The starting design is a 93-residue helical minibinder set against polyferredoxin from Lactobacillus. Its first two helices cover a site made of helical target residues and neighbouring loops, and its third helix adds a small contact. Every structure and outcome described here is a model's prediction, plausible but never checked by experiment.

Target sequence: MIKYNPGSYSATAKGMSGEIKVDLTVDETAIKDMNVDVSGESIMFGKMAGPHLKDEILAKQSPDVDAITGATTTSKAVIEATKEALNQAKK

Starting design: MSEEEELFKEFEILKKAAKENEAYIKEMKKKENFTPEEVREIFKRARFLSFYYEVFSSFEEYGEIREAAEEIERFYEEEVKPFLEKVKEKYLN

Modelled complex:
């Protein structure tokens, strides 16, 4: 089933200290690549939410993943930015 | 606040979250049967423990953080792994 218009899409969401940026590369059916820029966040919260949520979202092929307890605000920003970027890719 | 002071403030927040996840697993181990929601929560909290471990391991030059990572690793190997196998065998096979 075709889900996406192939291409690269970006979105931001407000994190705890600064903005979180998500870049997605999709083909017609799948998220092929994802970058999560948490450089505006504190070191530990960024390390919790950035890499771990990227891995979970890619494995699930969906932004509908759990926010990580203890890093909830940064987690929600990653999830929100991912949803926004995927929405841009859908048609 | 210095970078080190900010780091340890964050470490304390995440360490508390890790302890809460460990406590949940300890309580669930006392039960014999679980709802679907409890099974999901057990696996979620186990995943989060591995995340806290991974982050803390990247700061092992700090003794307190290294000790916290080692404690999580020991709890995971001794308490979480055997428990997850029991839950998976009963509910996910």
């Amino acid at each position: 089933m075709i889900k996406y218009n192939p291409g690269s899409y970006s979105a931001t969401a407000k994190g705890m200290s600064g903005e979180i940026k998500v870049d997605l590369t999709v083909d017609e059916t799948a998220i092929k690549d994802m970058n999560v820029d948490v450089s505006g966040e504190s070191i530990m919260f960024g390390k919790m939410a950035g890499p771990h949520l990227k891995d979970e979202i890619l494995a699930k092929q969906s932004p509908d993943v759990d926010a990580i307890t203890g890093a909830t605000t940064t987690s929600k920003a990653v999830i929100e930015a991912t949803k926004e970027a995927l929405n841009q890719a859908k048609k | 606040m210095s970078e080190e002071e900010e780091l340890f403030k964050e470490f304390e927040i995440l360490k508390k979250a890790a302890k809460e996840n460990e406590a949940y697993i300890k309580e669930m181990k006392k039960k014999e049967n679980f709802t679907p929601e409890e099974v999901r929560e057990i696996f979620k909290r186990a995943r989060f423990l591995s995340f806290y471990y991974e982050v803390f391991s990247s700061f092992e030059e700090y003794g307190e953080i290294r000790e916290a990572a080692e404690e999580i690793e020991r709890f995971y190997e001794e308490e979480v792994k055997p428990f997850l196998e029991k839950v998976k065998e009963k509910y996910l096979n």

Binder residues L7, E10, F11, L14, F56, F59 and I65 surround target M44. Binder F48 lies along the target loop from A67 to T69, while binder R40 and R47 form salt bridges with target D66. Each candidate is made from, and compared with, the parent sequence, meaning the best design so far. Edits are always to the binder.

Binder F11, in the first helix, rests against target M44. What does F11M do? Predicted affinity falls sharply. Methionine still reaches target M44, and binder L7 and E10 gain contacts with target I43, but the salt bridge from binder R40 to target D66 disappears. A flexible chain may support the target's methionine less well than a broad ring.

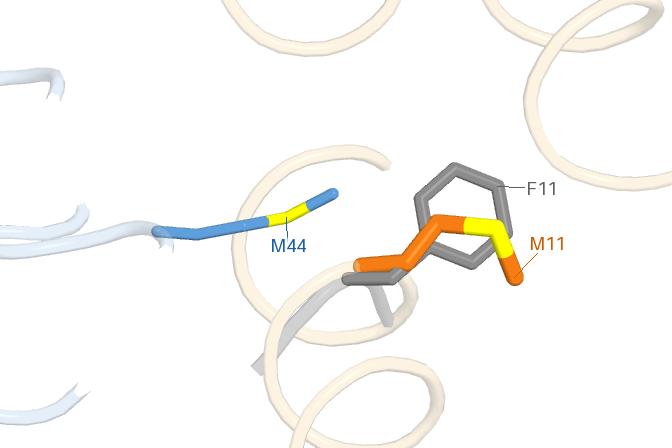
F11M beside target M44, with the old side chain in gray, the new one in orange and target residues in blue. These views use one predicted model apiece and draw its polar contacts as dashes; a bond that most other predictions lack is treated as absent in the text.

Binder F56 meets target M44 from the second helix. How does F56N fare? This candidate is expected to be a much weaker binder, and the model cannot place it reliably on the target. Asparagine is small and polar, so it probably leaves a gap in the greasy wall around the methionine.

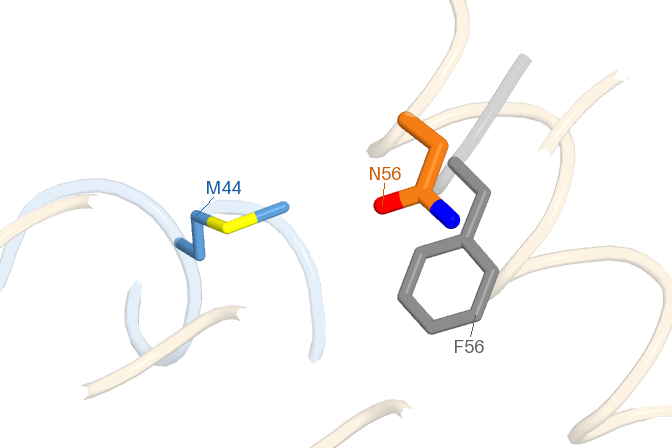
F56N near target M44.

What about F56A at that same contact, together with E6D, which shortens a glutamate that only grazes target S42? Computed binding goes far down, again without a dependable binding mode. The edits cannot be separated, though removing the ring beside target M44 is the likelier cause, given the result for F56N.

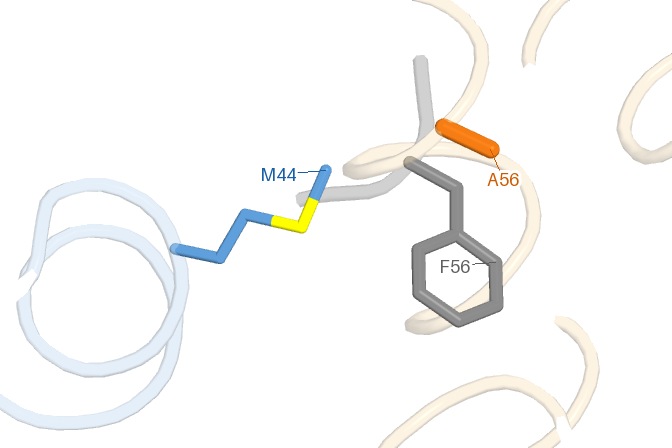
F56A near target M44.

In the second helix, binder F48 covers target A67, I68 and T69, and V55 touches target K47 and M48. What follows from F48I with V55P? Predicted affinity drops steeply, and no convincing complex emerges. Either edit could be responsible: isoleucine offers the loop less surface, and proline tends to disrupt a helix.

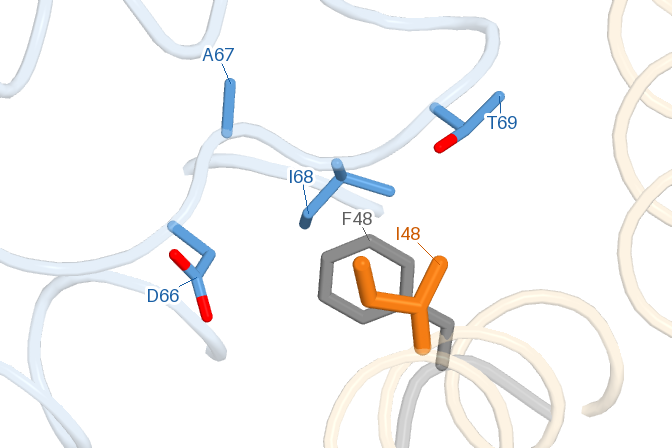
F48I with target D66, A67, I68 and T69.

Suppose F48W enlarges the ring on that loop, while R40K alters a salt-bridge partner of target D66. Is the candidate stronger or weaker? It is expected to be far weaker, with its placement left uncertain. Tryptophan may crowd the loop, or lysine may hold the aspartate less well than arginine does.

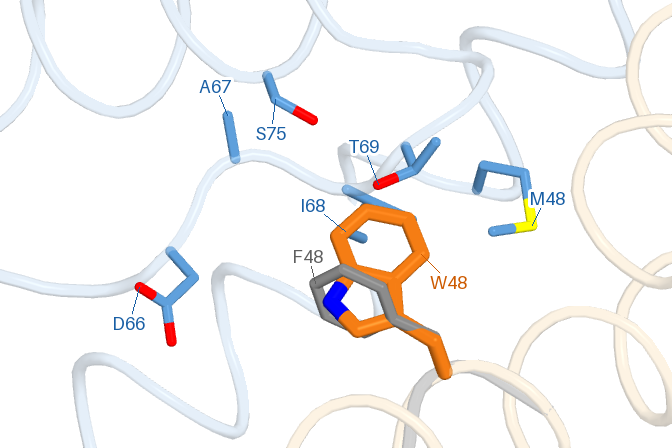
F48W laid onto the parent's pose, with target M48, D66 to T69, and S75.

Binder E10 hydrogen-bonds to target S42 and the backbone of target M44, and also lies against target F45. Binder E20 just brushes target T69. What happens with E10Q and E20D together? Computed binding goes down a long way, and the model settles on no trustworthy arrangement. There are no new contacts to explain this, and the pair gives no verdict on either edit alone.

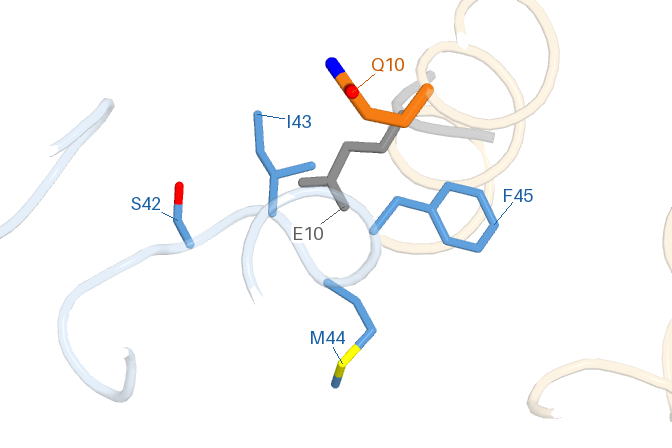
E10Q with target S42, I43, M44 and F45.

Binder A17 touches target T69, and R47 forms salt bridges with target E56 and D66. How do A17Y and R47K compare with the parent sequence? Predicted affinity falls. Tyrosine reaches target G70 as well as T69, but lysine keeps only the bridge to target E56, and binder R40 also lets go of target D66. Losing the charge pairing at that aspartate may outweigh the added packing.

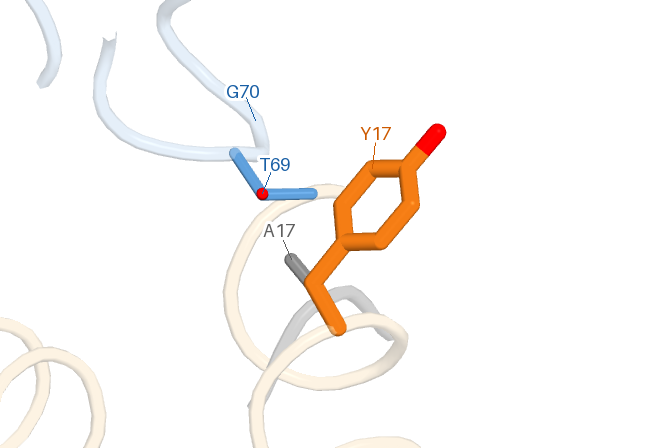
A17Y with target T69 and G70.

Binder F59, in the second helix, lies against target I43, M44 and K47. What is the effect of F59H? Computed binding stays about level, and the edit is not kept. Histidine still touches target M44, and both it and binder S58 hydrogen-bond to target K47, while binder L7 picks up target I43. The polar contacts plausibly make up for the packing given up.

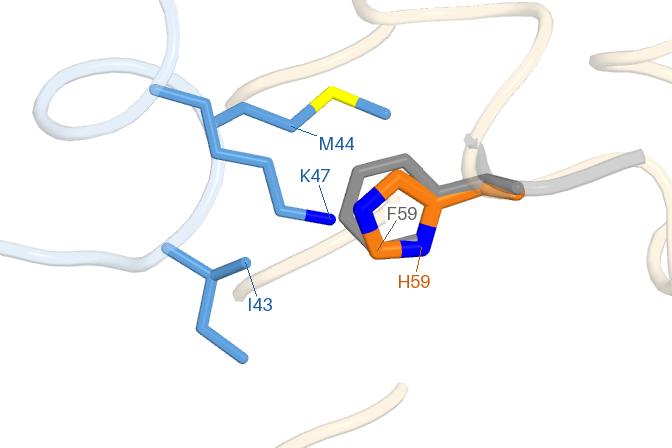
F59H with target I43, M44 and K47.

Binder L14, in the first helix, sits among target M44, F45, M48 and G70, whereas E6 scarcely reaches target S42. What do L14F and E6N bring? Predicted affinity rises, and both edits enter the parent sequence. Phenylalanine keeps the leucine's partners and adds target A71, although some contacts elsewhere lapse, including binder F51 with target M48. N6 has no lasting contact with the target. Better filling of a hydrophobic hollow by the ring is the likely explanation, but neither edit is tested alone.

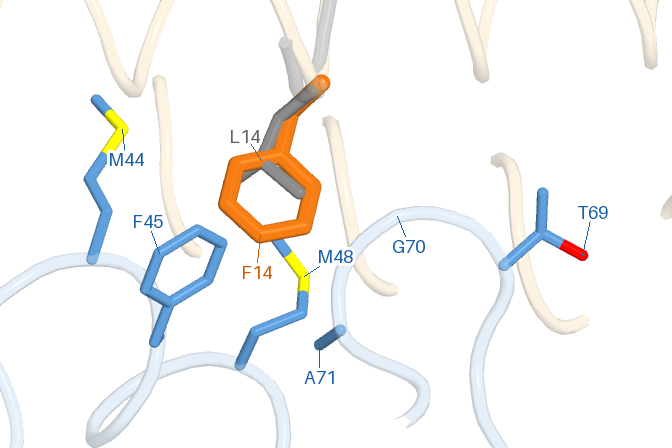
L14F with target M44, F45, M48, T69, G70 and A71.

Binder V55 still rests on target K47 and M48. What comes of V55W? The candidate is expected to be a far weaker binder, and it has no reliable docked position. The space against this target helix probably fits a compact side chain but not an indole ring.

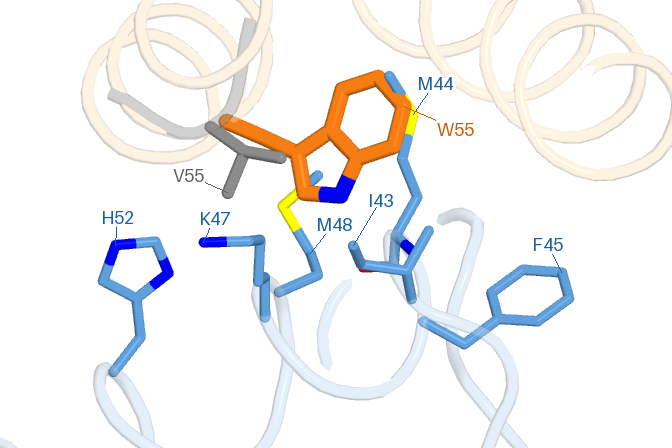
V55W laid onto the parent's pose, with target I43, M44, F45, K47, M48 and H52.

In the current parent sequence, binder L7 skims target I43 and M44, and I13 contacts target G70. Where do L7P and I13Q lead? Computed binding goes down heavily. The binder shifts on the target, Q13 hardly reaches target G70, and binder F11 leaves target M44. Proline may distort the first helix, and glutamine may be a poor substitute for a nonpolar contact.

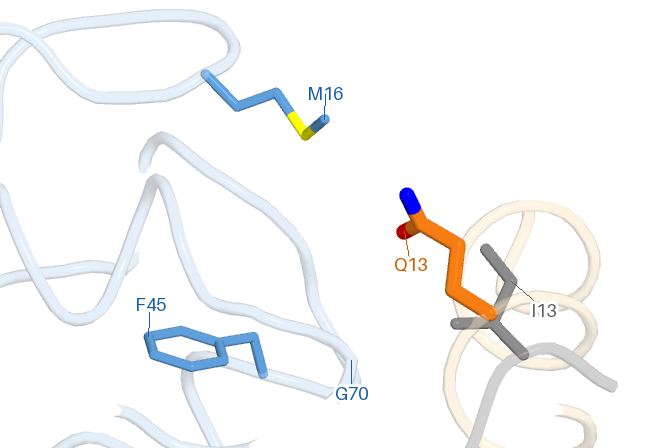
I13Q with target M16, F45 and G70.

Consider I13A, at the same contact with target G70, along with I65V, where the third helix lightly touches target M44. How does this pair do? The result is a large fall in predicted affinity. Valine does settle against target M44, but alanine nearly loses target G70, binder F14 loses target M48, and binder F48 loses target A67. Both candidates that replace I13 loosen its contact, which suggests a role for its bulk, though each carries another edit.

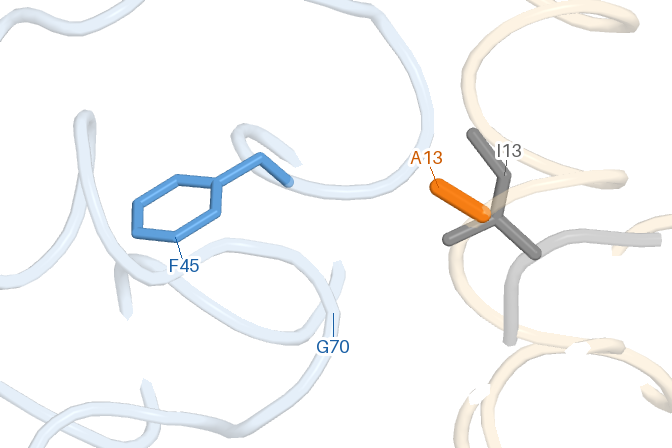
I13A with target F45 and G70.

What if V55K replaces the valine that touches target K47 and M48? A much weaker binder is expected, with no well-defined complex. Lysine would put a positive charge next to target K47 and, like tryptophan, needs more room than valine.

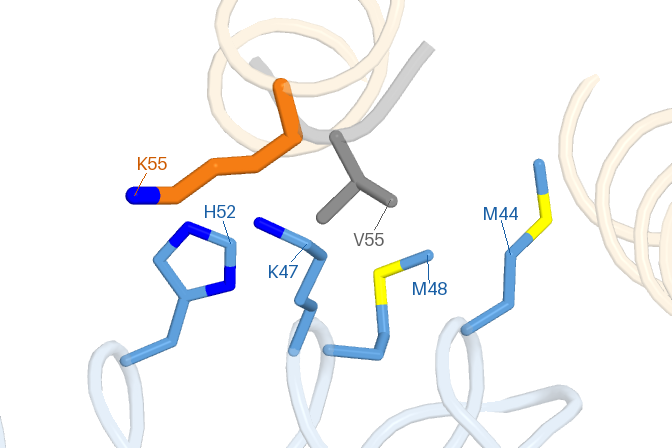
V55K laid onto the parent's pose, with target M44, K47, M48 and H52.

Binder E10 retains its hydrogen bonds to target S42 and the M44 backbone, and its contact with target F45. What does E10Q do alone in this parent sequence? Predicted affinity rises greatly, and the edit is carried forward. Glutamine hydrogen-bonds to the backbone of both target I43 and M44 while lying against target S42, M44 and F45, and binder I65 regains target M44. A neutral amide may be easier to bury here than a carboxylate. The earlier candidate with E10Q also carried E20D and lacked E6N and L14F, so the benefit appears to depend on context.

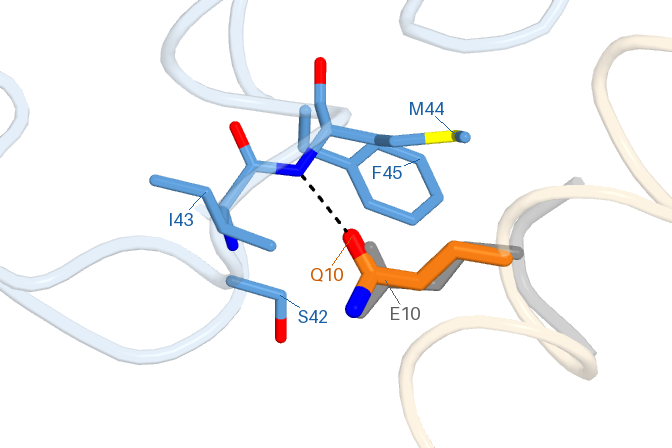
E10Q with target S42, I43, M44 and F45.

Binder Q10 now holds that stretch of target backbone, and F51 contacts target H52, E56 and I68. What results from Q10E with F51L? Computed binding goes down markedly. Glutamate recovers the hydrogen bond to target S42 but loses the one to target I43. Leucine trades target E56 for M48, and binder E54 loses its hydrogen bond to target H52. Undoing the glutamine could account for much of the fall, so the leucine's share is unclear.

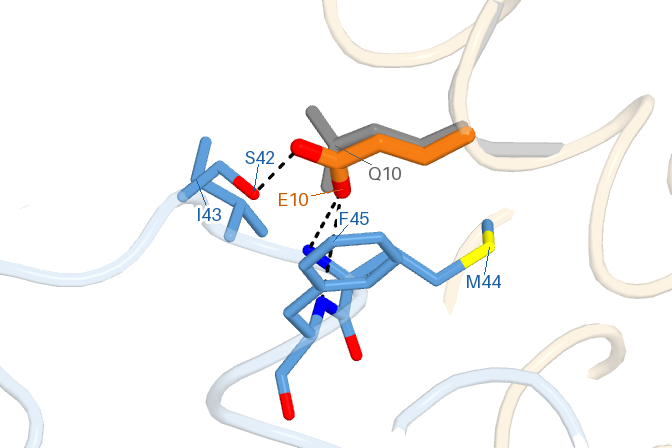
Q10E with target S42, I43, M44 and F45.

Binder F56 and F59 both flank target M44, with F59 also reaching target I43 and K47. How does the design respond to F56M and F59N? Predicted affinity falls a great deal, and the model offers no credible placement. Removing both rings probably opens up the enclosure around the target's methionine.

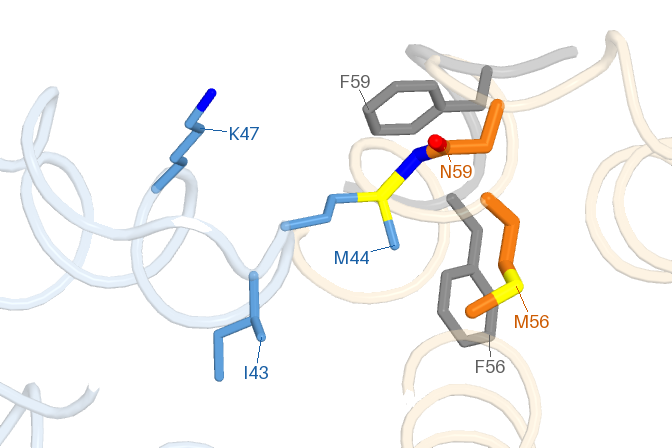
F59N and F56M with target I43, M44 and K47.

Binder E54 hydrogen-bonds to target H52. What happens when E54R accompanies F59L, at the ring that meets target I43, M44 and K47? This candidate is expected to be a substantially weaker binder. Arginine only grazes target H52, and leucine keeps just target M44. Unlike histidine at this position, leucine cannot compensate with a hydrogen bond to target K47, though the charge reversal may matter as much.

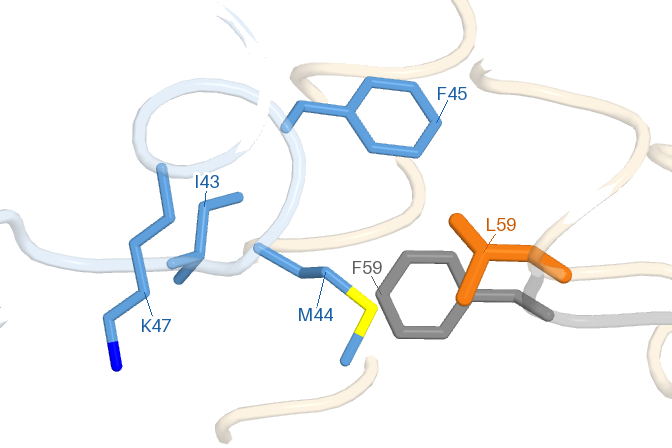
F59L with target I43, M44, F45 and K47.

The best design overall carries E6N, E10Q and L14F. It has a confidently modelled interface and is expected to be a much stronger binder than the starting design.

Final design: MSEEENLFKQFEIFKKAAKENEAYIKEMKKKENFTPEEVREIFKRARFLSFYYEVFSSFEEYGEIREAAEEIERFYEEEVKPFLEKVKEKYLN

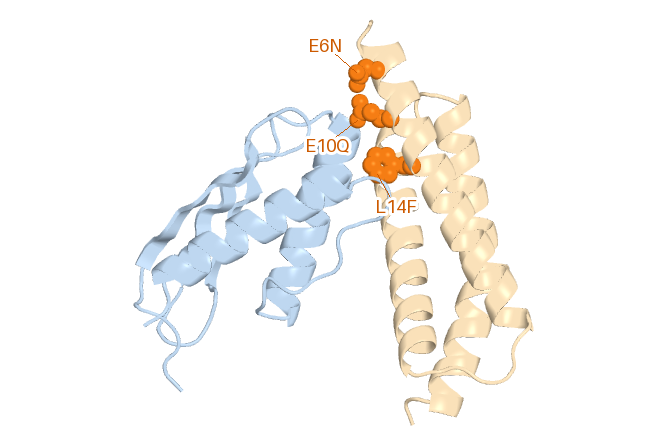
The whole final complex, with the target in pale blue, the binder in pale orange and the side chains that differ from the start as orange spheres.

For this target, the predictions favor a hydrophobic enclosure around target M44, with phenylalanines at binder positions 11 and 56 and a ring at 59, where histidine does about as well. They favor phenylalanine at binder position 14, reaching from the target's methionines to its G70 and A71, and, in that setting, glutamine at 10 to meet the target backbone. Binder position 55 suits a compact nonpolar residue such as valine. On less direct evidence from paired edits, they also favor keeping binder I13 and F48 against the target loop, F51 and E54 beside target H52, and R40 and R47 facing target D66. They argue against prolines in the contacting helices, bulk or positive charge at binder position 55, and the loss of the rings around target M44.